# Supplementary Note: Side-Chain Swaps in a Nanobody Against a DUF1330 Domain-Containing Protein

The target was a DUF1330 domain-containing protein from Bacteroidota, and the binder was a nanobody of 119 residues.

Target sequence: MAITLMVSIKVEDFAKWKAAFDAAASMREKMGIKILGIFQEVVDERSVSLISEYPSLEVAKAILASPEWEAAQQKAGVIGGFQVTYFNKVQ

Starting nanobody sequence: QVQLVESGGGLVQAGGSLRLSCAASGITDSTFIVGWYRQAPGKERELVAGIVVSGDTGYYADSVKGRFTISRDNAKNTVYLQMNSLKPEDTAVYYCAALLLGPFFLDYWGQGTQVTVSS

Co-folded model of the target and the binder:
């Protein structure tokens, strides 16, 4: 069952992060990850939230906990604020 | 350098089973996912199943859940796709791929193996 999650992060520079994020689009597709929305906090553009769909809860947890994923986030300029919430889609 | 060799494809009647093998060499610590993908004539390539190597977690496209199982052997040199209850719509060329997330987003692909399911 696919799982919806929200990831909230702080990035050092939005344009740098967004460029890295966009460059990984083909890889996300191959991993089965769908991006449903990307949001910036109304005042601080470096506070970013993503709503996405992963193939399953187990896969999402495995991906997000992996050292490879953490290294990719650091390279993209993620500097903190990492929070993850998992959702059941009701509508 | 990562090399992937698929085997186990062939012709099978609907309801039958096949096991695909992906023999991988050159796999590094930066290999993130090994997956199976398929492409039917006139269609885009689609994810079938993947396994996250750091956690040995398998996942599947909805169309194959409950019928297909991905697994790794203890030596971690081979990834299998057990395909049960095969349907004509499973007919495609099946590709094994290794996805790397290290400092670059790199992917390596095998040559593909044909699976044909007759009705």
């Amino acid at each position: 069952m696919a799982i919806t999650l929200m990831v909230s992060i702080k990035v050092e520079d939005f344009a740098k992060w967004k460029a890295a994020f966009d460059a990984a689009a083909s890889m996300r597709e191959k991993m089965g990850i769908k991006i449903l929305g990307i949001f910036q906090e109304v005042v601080d553009e470096r506070s970013v939230s993503l709503i996405s769909e992963y193939p399953s809860l187990e896969v999402a947890k495995a991906i997000l906990a992996s050292p490879e994923w953490e290294a990719a986030q650091q390279k993209a300029g993620v500097i903190g604020g990492f929070q993850v919430t998992y959702f059941n889609k009701v509508q | 350098q990562v090399q992937l060799v698929e085997s186990g494809g062939g012709l099978v009647q609907a309801g039958g089973s096949l096991r695909l093998s992906c023999a991988a060499s050159g796999i590094t610590d930066s290999t993130f996912i090994v997956g199976w993908y398929r492409q039917a004539p006139g269609k885009e390539r689609e994810l079938v199943a993947g396994i996250v190597v750091s956690g040995d977690t398998g996942y599947y496209a909805d169309s194959v859940k409950g019928r297909f199982t991905i697994s790794r052997d203890n030596a971690k040199n081979t990834v299998y796709l057990q395909m049960n209850s095969l349907k004509p719509e499973d007919t495609a060329v099946y590709y094994c791929a290794a996805l790397l997330l290290g400092p670059f987003f790199l992917d390596y692909w095998g040559q593909g193996t044909q699976v044909t399911v007759s009705s």

Residues were numbered sequentially along each chain, not by an antibody scheme. The structures and the binding changes alike were computed, not measured: each change reflects how favourably a structure prediction model judged that variant's interface.

The site on the target was largely helical. It combined a greasy surface (Met27, Met31, Val59, Ile63 and Trp69) with charged residues, notably Lys30, Glu58, Glu68 and Lys75. The nanobody met it with all three CDR loops and two framework residues, Tyr37 and Trp109. Each variant below was compared with the parent sequence, meaning the best design up to that point.

## 1. S30I and F105L

In the S30I, F105L variant, the predicted bond with the target was much weaker than in the parent sequence. Ser30, in CDR1, had made no steady contact, whereas Phe105, in CDR3, had rested on target Ala24 and Met27. The model gave no reliable placement for the new side chains. Leucine is also greasy, so the old contacts do not explain the size of the loss, and the two swaps cannot be separated.

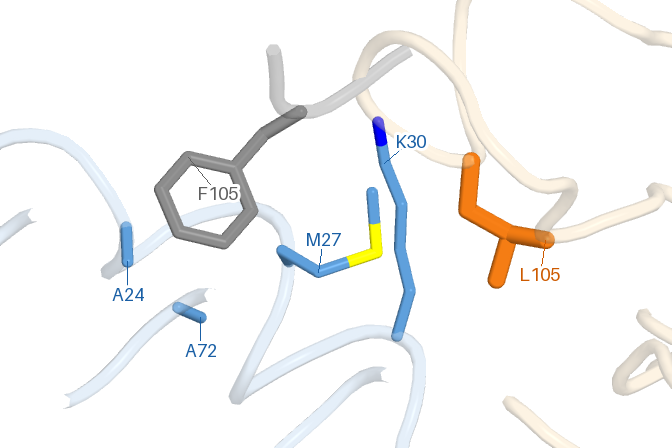
F105L laid onto the earlier design's pose, with the old side chain in gray, the new one in orange and target residues including Ala24 and Met27 in blue. Throughout, dashed lines are the polar contacts of just the one model drawn; the discussion ignores those that don't recur across predictions.

## 2. I33L and T57W

Two swaps were made to the binder: I33L and T57W. The predicted outcome for binding was a large decline. Ile33, in CDR1, had sat against target Met31, and Thr57, in CDR2, against Glu58 and Val59. Neither replacement was placed with confidence. Tryptophan is far larger than threonine and may have been too bulky beside Glu58 and Val59, though the leucine could also have contributed.

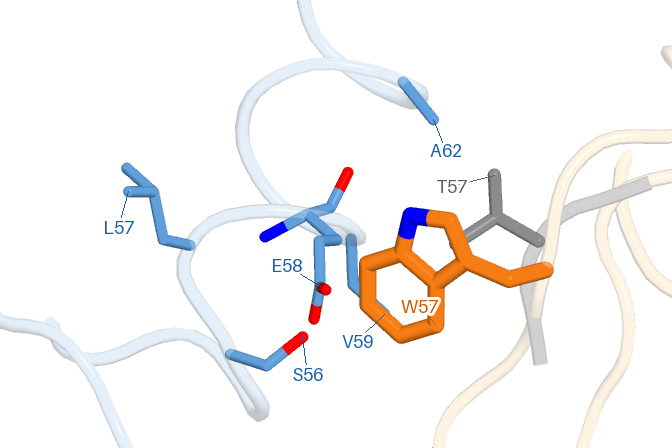
T57W laid onto the earlier design's pose, near target Glu58, Val59 and Ala62.

## 3. L101F

Swap: L101F. Predicted effect on the binder's hold on the target: looser. Leu101, in CDR3, had lain against target Glu68 and Trp69. The pose of the phenylalanine was uncertain, so its contacts could not be read. One possible reason is size, since the larger ring may have lacked room in this parent sequence.

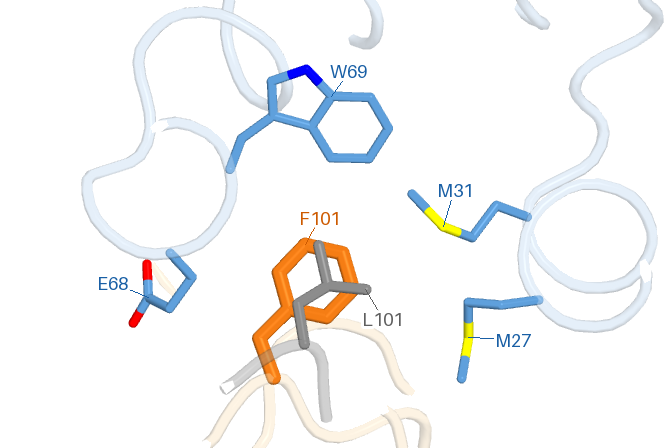
L101F, near target Met27, Met31, Glu68 and Trp69.

## 4. L99M

In the L99M variant, the predicted bond with the target was much weaker than in the parent sequence. Leu99, in CDR3, had nestled against target Met27 and Lys30. Methionine is also greasy and similar in size, yet the model could not settle on a pose for it. The contacts give no clear reason for so large a loss from so mild a swap.

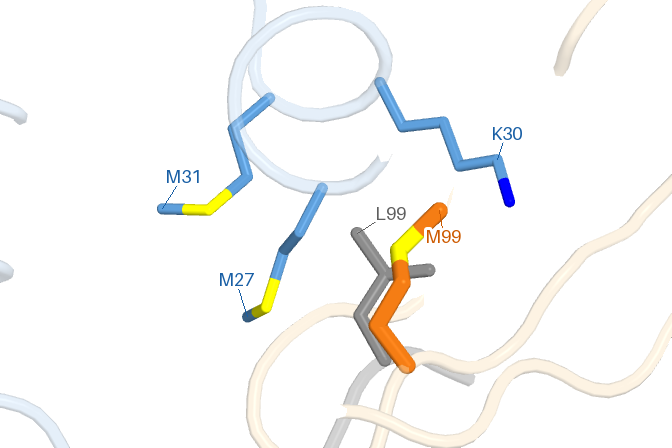
L99M, near target Met27, Lys30 and Met31.

## 5. F32R

One swap was made to the binder: F32R. The predicted outcome for binding was a large decline. Phe32, in CDR1, had covered target Met31, Ile63, Ser66 and Glu68. Arginine could in principle have paired with the negative Glu68, but no dependable pose showed it doing so. The likely cost was a positive charge set beside greasy Met31 and Ile63.

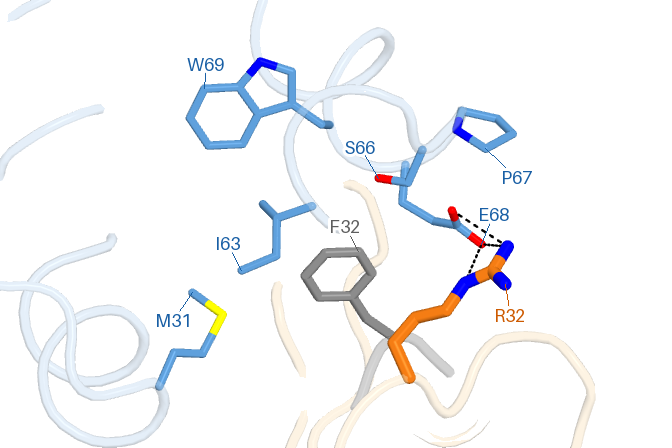
F32R, near target Met31, Ile63, Ser66, Glu68 and Trp69.

## 6. L100R

Swap: L100R. Predicted effect on the binder's hold on the target: looser. Leu100, in CDR3, had only grazed target Met27, so there was little direct contact to lose. The arginine was not confidently placed, and the contacts leave the decline unexplained.

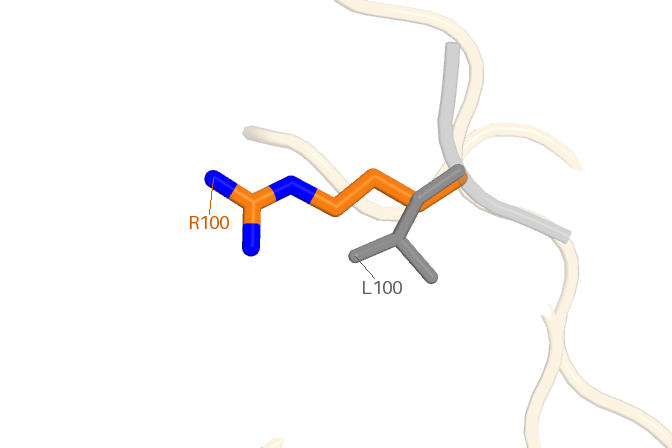
L100R, with no target residue close enough to be drawn.

## 7. I33Y and F105Y

In the I33Y, F105Y variant, the predicted bond with the target was much weaker than in the parent sequence. Ile33 had touched target Met31, and Phe105 had touched Ala24 and Met27. Both tyrosines lacked a trustworthy pose. The added bulk at position 33 may have been hard to fit against Met31, but F105Y was changed at the same time and could share the blame.

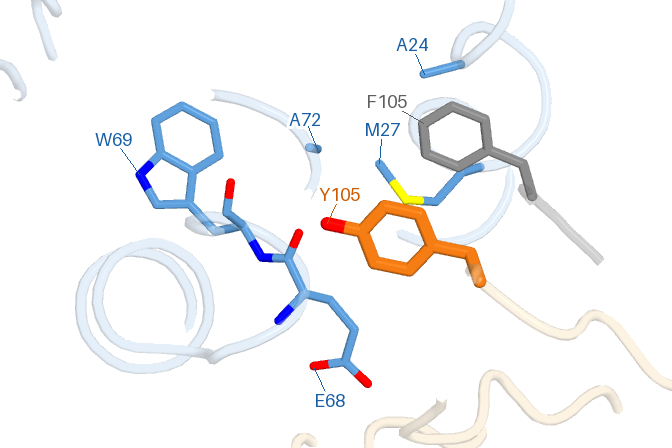
F105Y, near target Ala24, Met27, Trp69 and Ala72.

## 8. F104W and F105L

Two swaps were made to the binder: F104W and F105L. The predicted outcome for binding was a large decline. Phe104, in CDR3, had made no steady contact with the target, while its neighbour Phe105 had rested on Ala24 and Met27. Neither new side chain was modelled with confidence. The contacts do not show which swap did the harm, or why.

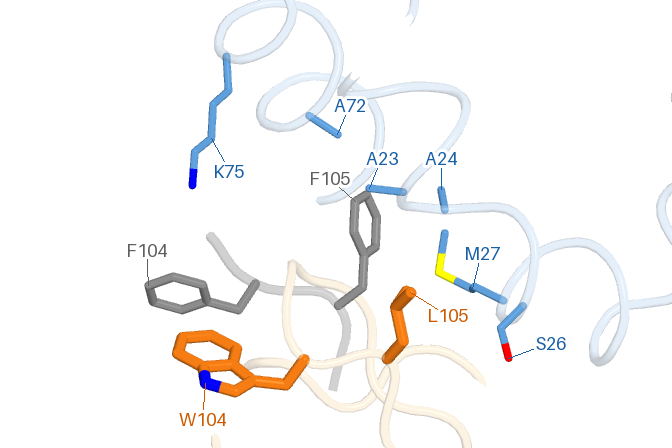
F104W and F105L, near target Ala24, Met27, Ala72 and Lys75.

## 9. F105W and D107Q

Swaps: F105W and D107Q. Predicted effect on the binder's hold on the target: much looser. Phe105 had lain on target Ala24 and Met27. Asp107, in CDR3, had packed on Lys30 and formed a salt bridge with it. The new pose was unreliable, but glutamine carries no charge and cannot form that salt bridge, which probably accounts for part of the loss. The tryptophan's share is unknown.

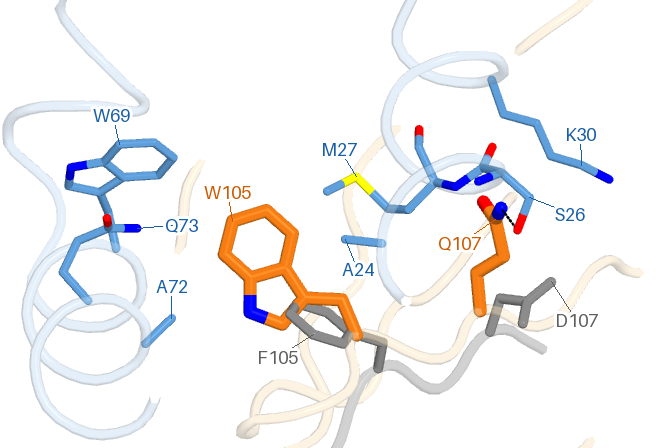
F105W and D107Q, near target Ala24, Met27, Lys30 and Trp69.

## 10. S54R, G55A and T57V

In the S54R, G55A, T57V variant, the predicted bond with the target was much stronger than in the parent sequence. All three swaps lie in CDR2. Ser54 had just brushed target Ser66 and Glu68, whereas Arg54 formed a salt bridge with Glu68. Ala55 lightly touched Ala62, where Gly55 had made no steady contact, and Val57 kept the threonine's contacts with Glu58 and Val59. Asp107 no longer packed on Lys30. The new pairing of opposite charges may have helped, but the three swaps were not tested apart. All three were carried forward in the new parent sequence.

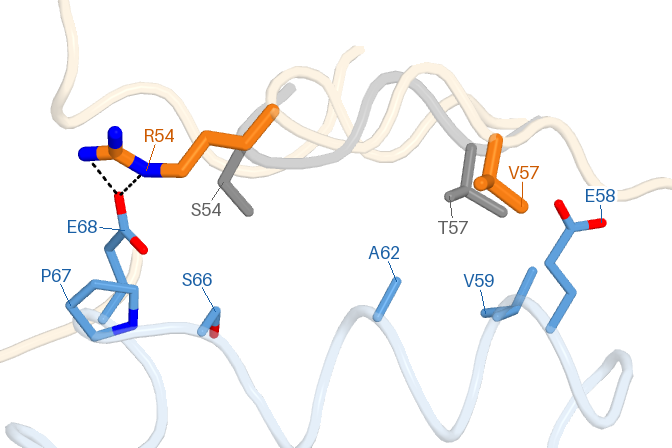
S54R and T57V, near target Glu58, Val59, Ala62, Ser66 and Glu68.

## 11. L101F

One swap was made to the binder: L101F, now in the new parent sequence. The predicted outcome for binding was a decline. Leu101 had touched target Met27, Met31 and Trp69. Phe101 was placed against Glu68 and Trp69 instead, giving up both methionines. That lost greasy contact plausibly explains the weaker prediction.

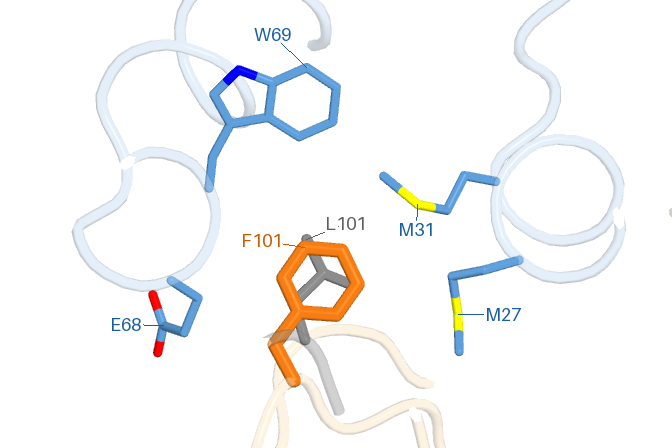
L101F in the new parent sequence, near target Met27, Met31, Glu68 and Trp69.

## 12. I33H and V57N

Swaps: I33H and V57N. Predicted effect on the binder's hold on the target: much looser. Ile33 had sat on target Met31, and Val57 on Glu58 and Val59. The model offered no firm pose for either replacement. Both swaps put a polar side chain where a greasy one had been, a likely poor match for Met31 and Val59, although their effects cannot be told apart.

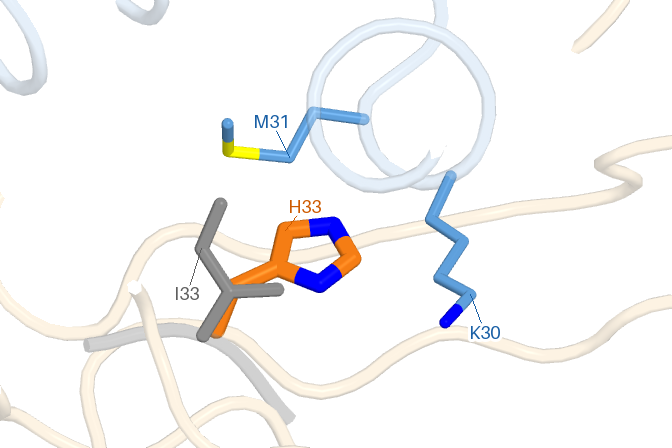
I33H, near target Lys30 and Met31.

## 13. L100R, F104L and D107Y

In the L100R, F104L, D107Y variant, the predicted bond with the target was much weaker than in the parent sequence. Leu100 and Phe104 had only skimmed target Met27 and Lys75 respectively, but Asp107 had held a salt bridge with Lys30. No clear pose emerged. Tyrosine lacks the negative charge needed for that salt bridge, a probable contributor, though the other two swaps may also have mattered.

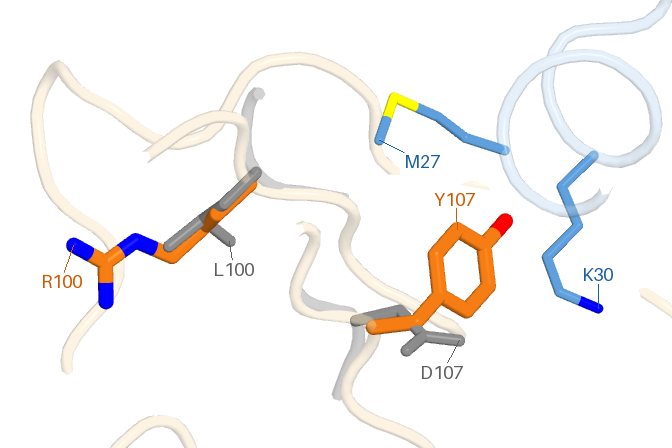
L100R and D107Y, near target Met27 and Lys30.

## 14. F32P and L101F

Two swaps were made to the binder: F32P and L101F. The predicted outcome for binding was an improvement. Pro32 kept only the contact with target Glu68, losing Met31, Ile63 and Ser66. Phe101 now reached Met31, Ile63, Glu68 and Trp69, though not Met27. Nearby, Val52 gained Val59, Leu99 gained Met31, and the backbones of Gly102 and target Ala72 formed a hydrogen bond, while Val57 lost Val59. The smaller proline may have freed space for the phenylalanine, which had weakened the prediction when swapped in alone, but F32P was never tested by itself. Both swaps were carried forward.

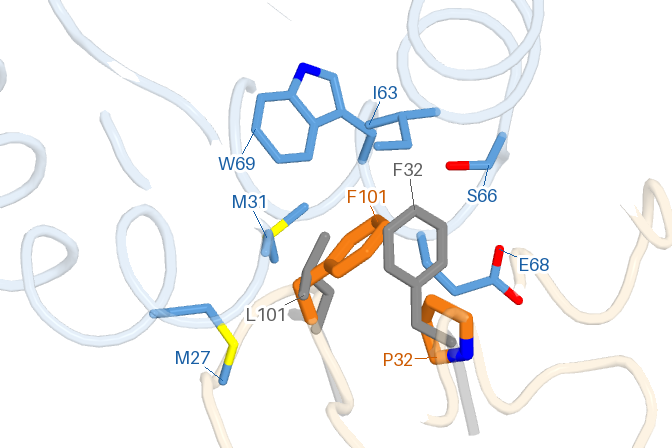
F32P and L101F, near target Met31, Ile63, Ser66, Glu68 and Trp69.

## 15. F105N

Swap: F105N. Predicted effect on the binder's hold on the target: tighter. Phe105 had touched target Ala24, Met27 and Ala72, and Asn105 kept only Met27. Its neighbours made up ground: Phe101 gained Met27, Pro103 gained Ala72, and Asp107 packed on Lys30 again, although the Gly102 backbone bond to Ala72 was lost. The smaller side chain may have let the rest of CDR3 settle closer. F105N was carried forward.

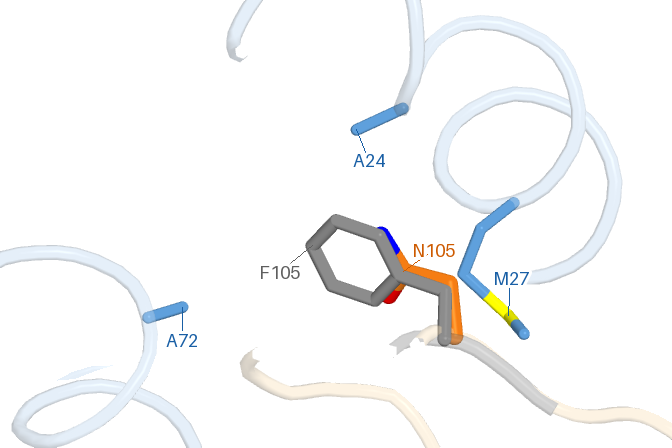
F105N, near target Ala24, Met27 and Ala72.

## 16. P32H, V52Y and A55W

In the P32H, V52Y, A55W variant, the predicted bond with the target was much weaker than in the parent sequence. His32 lost proline's contact with target Glu68. Tyr52 gained Met31 and Pro55, with a side-chain hydrogen bond to the Met31 backbone, and Trp55 covered Glu58, Val59 and Ala62. Yet the whole pose shifted, and the side chains of Tyr37 and Tyr59 lost their hydrogen bonds to the backbones of Lys30 and Met31. The two bulky CDR2 side chains may have pushed the binder out of place, though no single swap can be blamed.

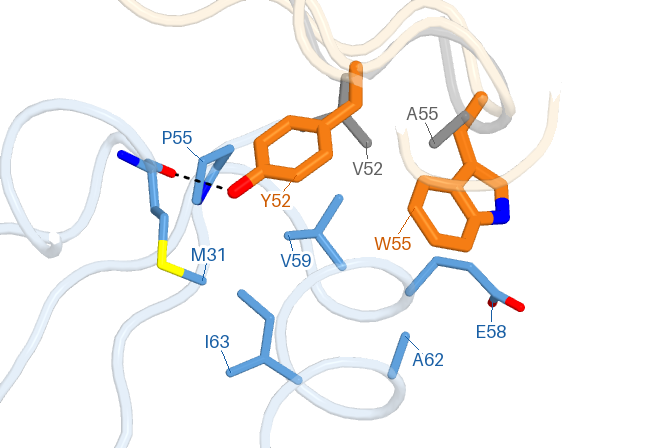
V52Y and A55W, with the old binder laid onto the new pose, near target Met31, Pro55, Glu58, Val59 and Ala62.

## 17. F101L and F104V

Two swaps were made to the binder: F101L and F104V. The predicted outcome for binding was a large decline. Phe101 had spanned target Met27, Met31, Ile63, Glu68 and Trp69, while Leu101 kept only the two methionines. Position 104 just grazed Lys75 before and after, and Pro103 lost Ala72. The shorter, non-aromatic leucine probably covered too little of the surface, though F104V cannot be excluded as a cause.

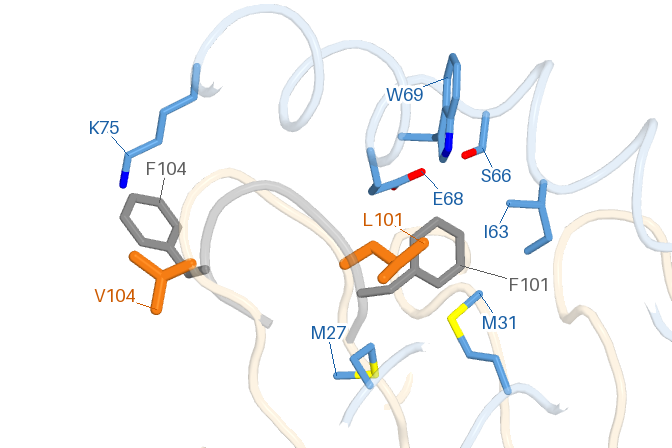
F101L and F104V, near target Met27, Met31, Ile63, Glu68, Trp69 and Lys75.

## Final design and lessons

The best design overall was the variant from trial 15, which carried F32P, S54R, G55A, T57V, L101F and F105N. Its predicted binding was much stronger than that of the starting nanobody.

Final nanobody sequence: QVQLVESGGGLVQAGGSLRLSCAASGITDSTPIVGWYRQAPGKERELVAGIVVRADVGYYADSVKGRFTISRDNAKNTVYLQMNSLKPEDTAVYYCAALLFGPFNLDYWGQGTQVTVSS

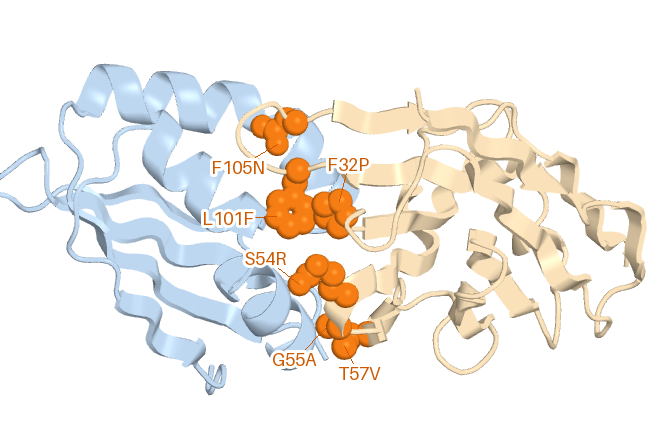
The whole final complex, with the target in pale blue, the binder in pale orange and the side chains that differ from the start as orange spheres.

The predictions favor a binder whose CDR3 supplies the greasy core. Leucine suited position 99, where even methionine was costly. Phenylalanine at 101 spanned Met27 to Trp69, but it paid off only alongside Pro32; with Phe32 present it did harm twice. Asparagine was favored at 105 in that setting, and arginine at 100 was not.

Around this core, the predictions favor keeping Asp107 for its salt bridge with Lys30, and Tyr37 and Tyr59 for their hydrogen bonds to the target's backbone. Both replacements of Asp107 fell in losing combinations, as did every replacement of Ile33, so those lessons are likely but not isolated.

In CDR2, the modest side chains Val52, Ala55 and Val57 fit the surface around Val59, and variants with large aromatics there fared badly, always with other swaps present. Arg54 arrived with a large gain and a salt bridge to Glu68, but that bridge was not among the final model's steady contacts, so its value remains uncertain. The clearest things to avoid are arginine at position 32 and the loss of Lys30's negatively charged partner.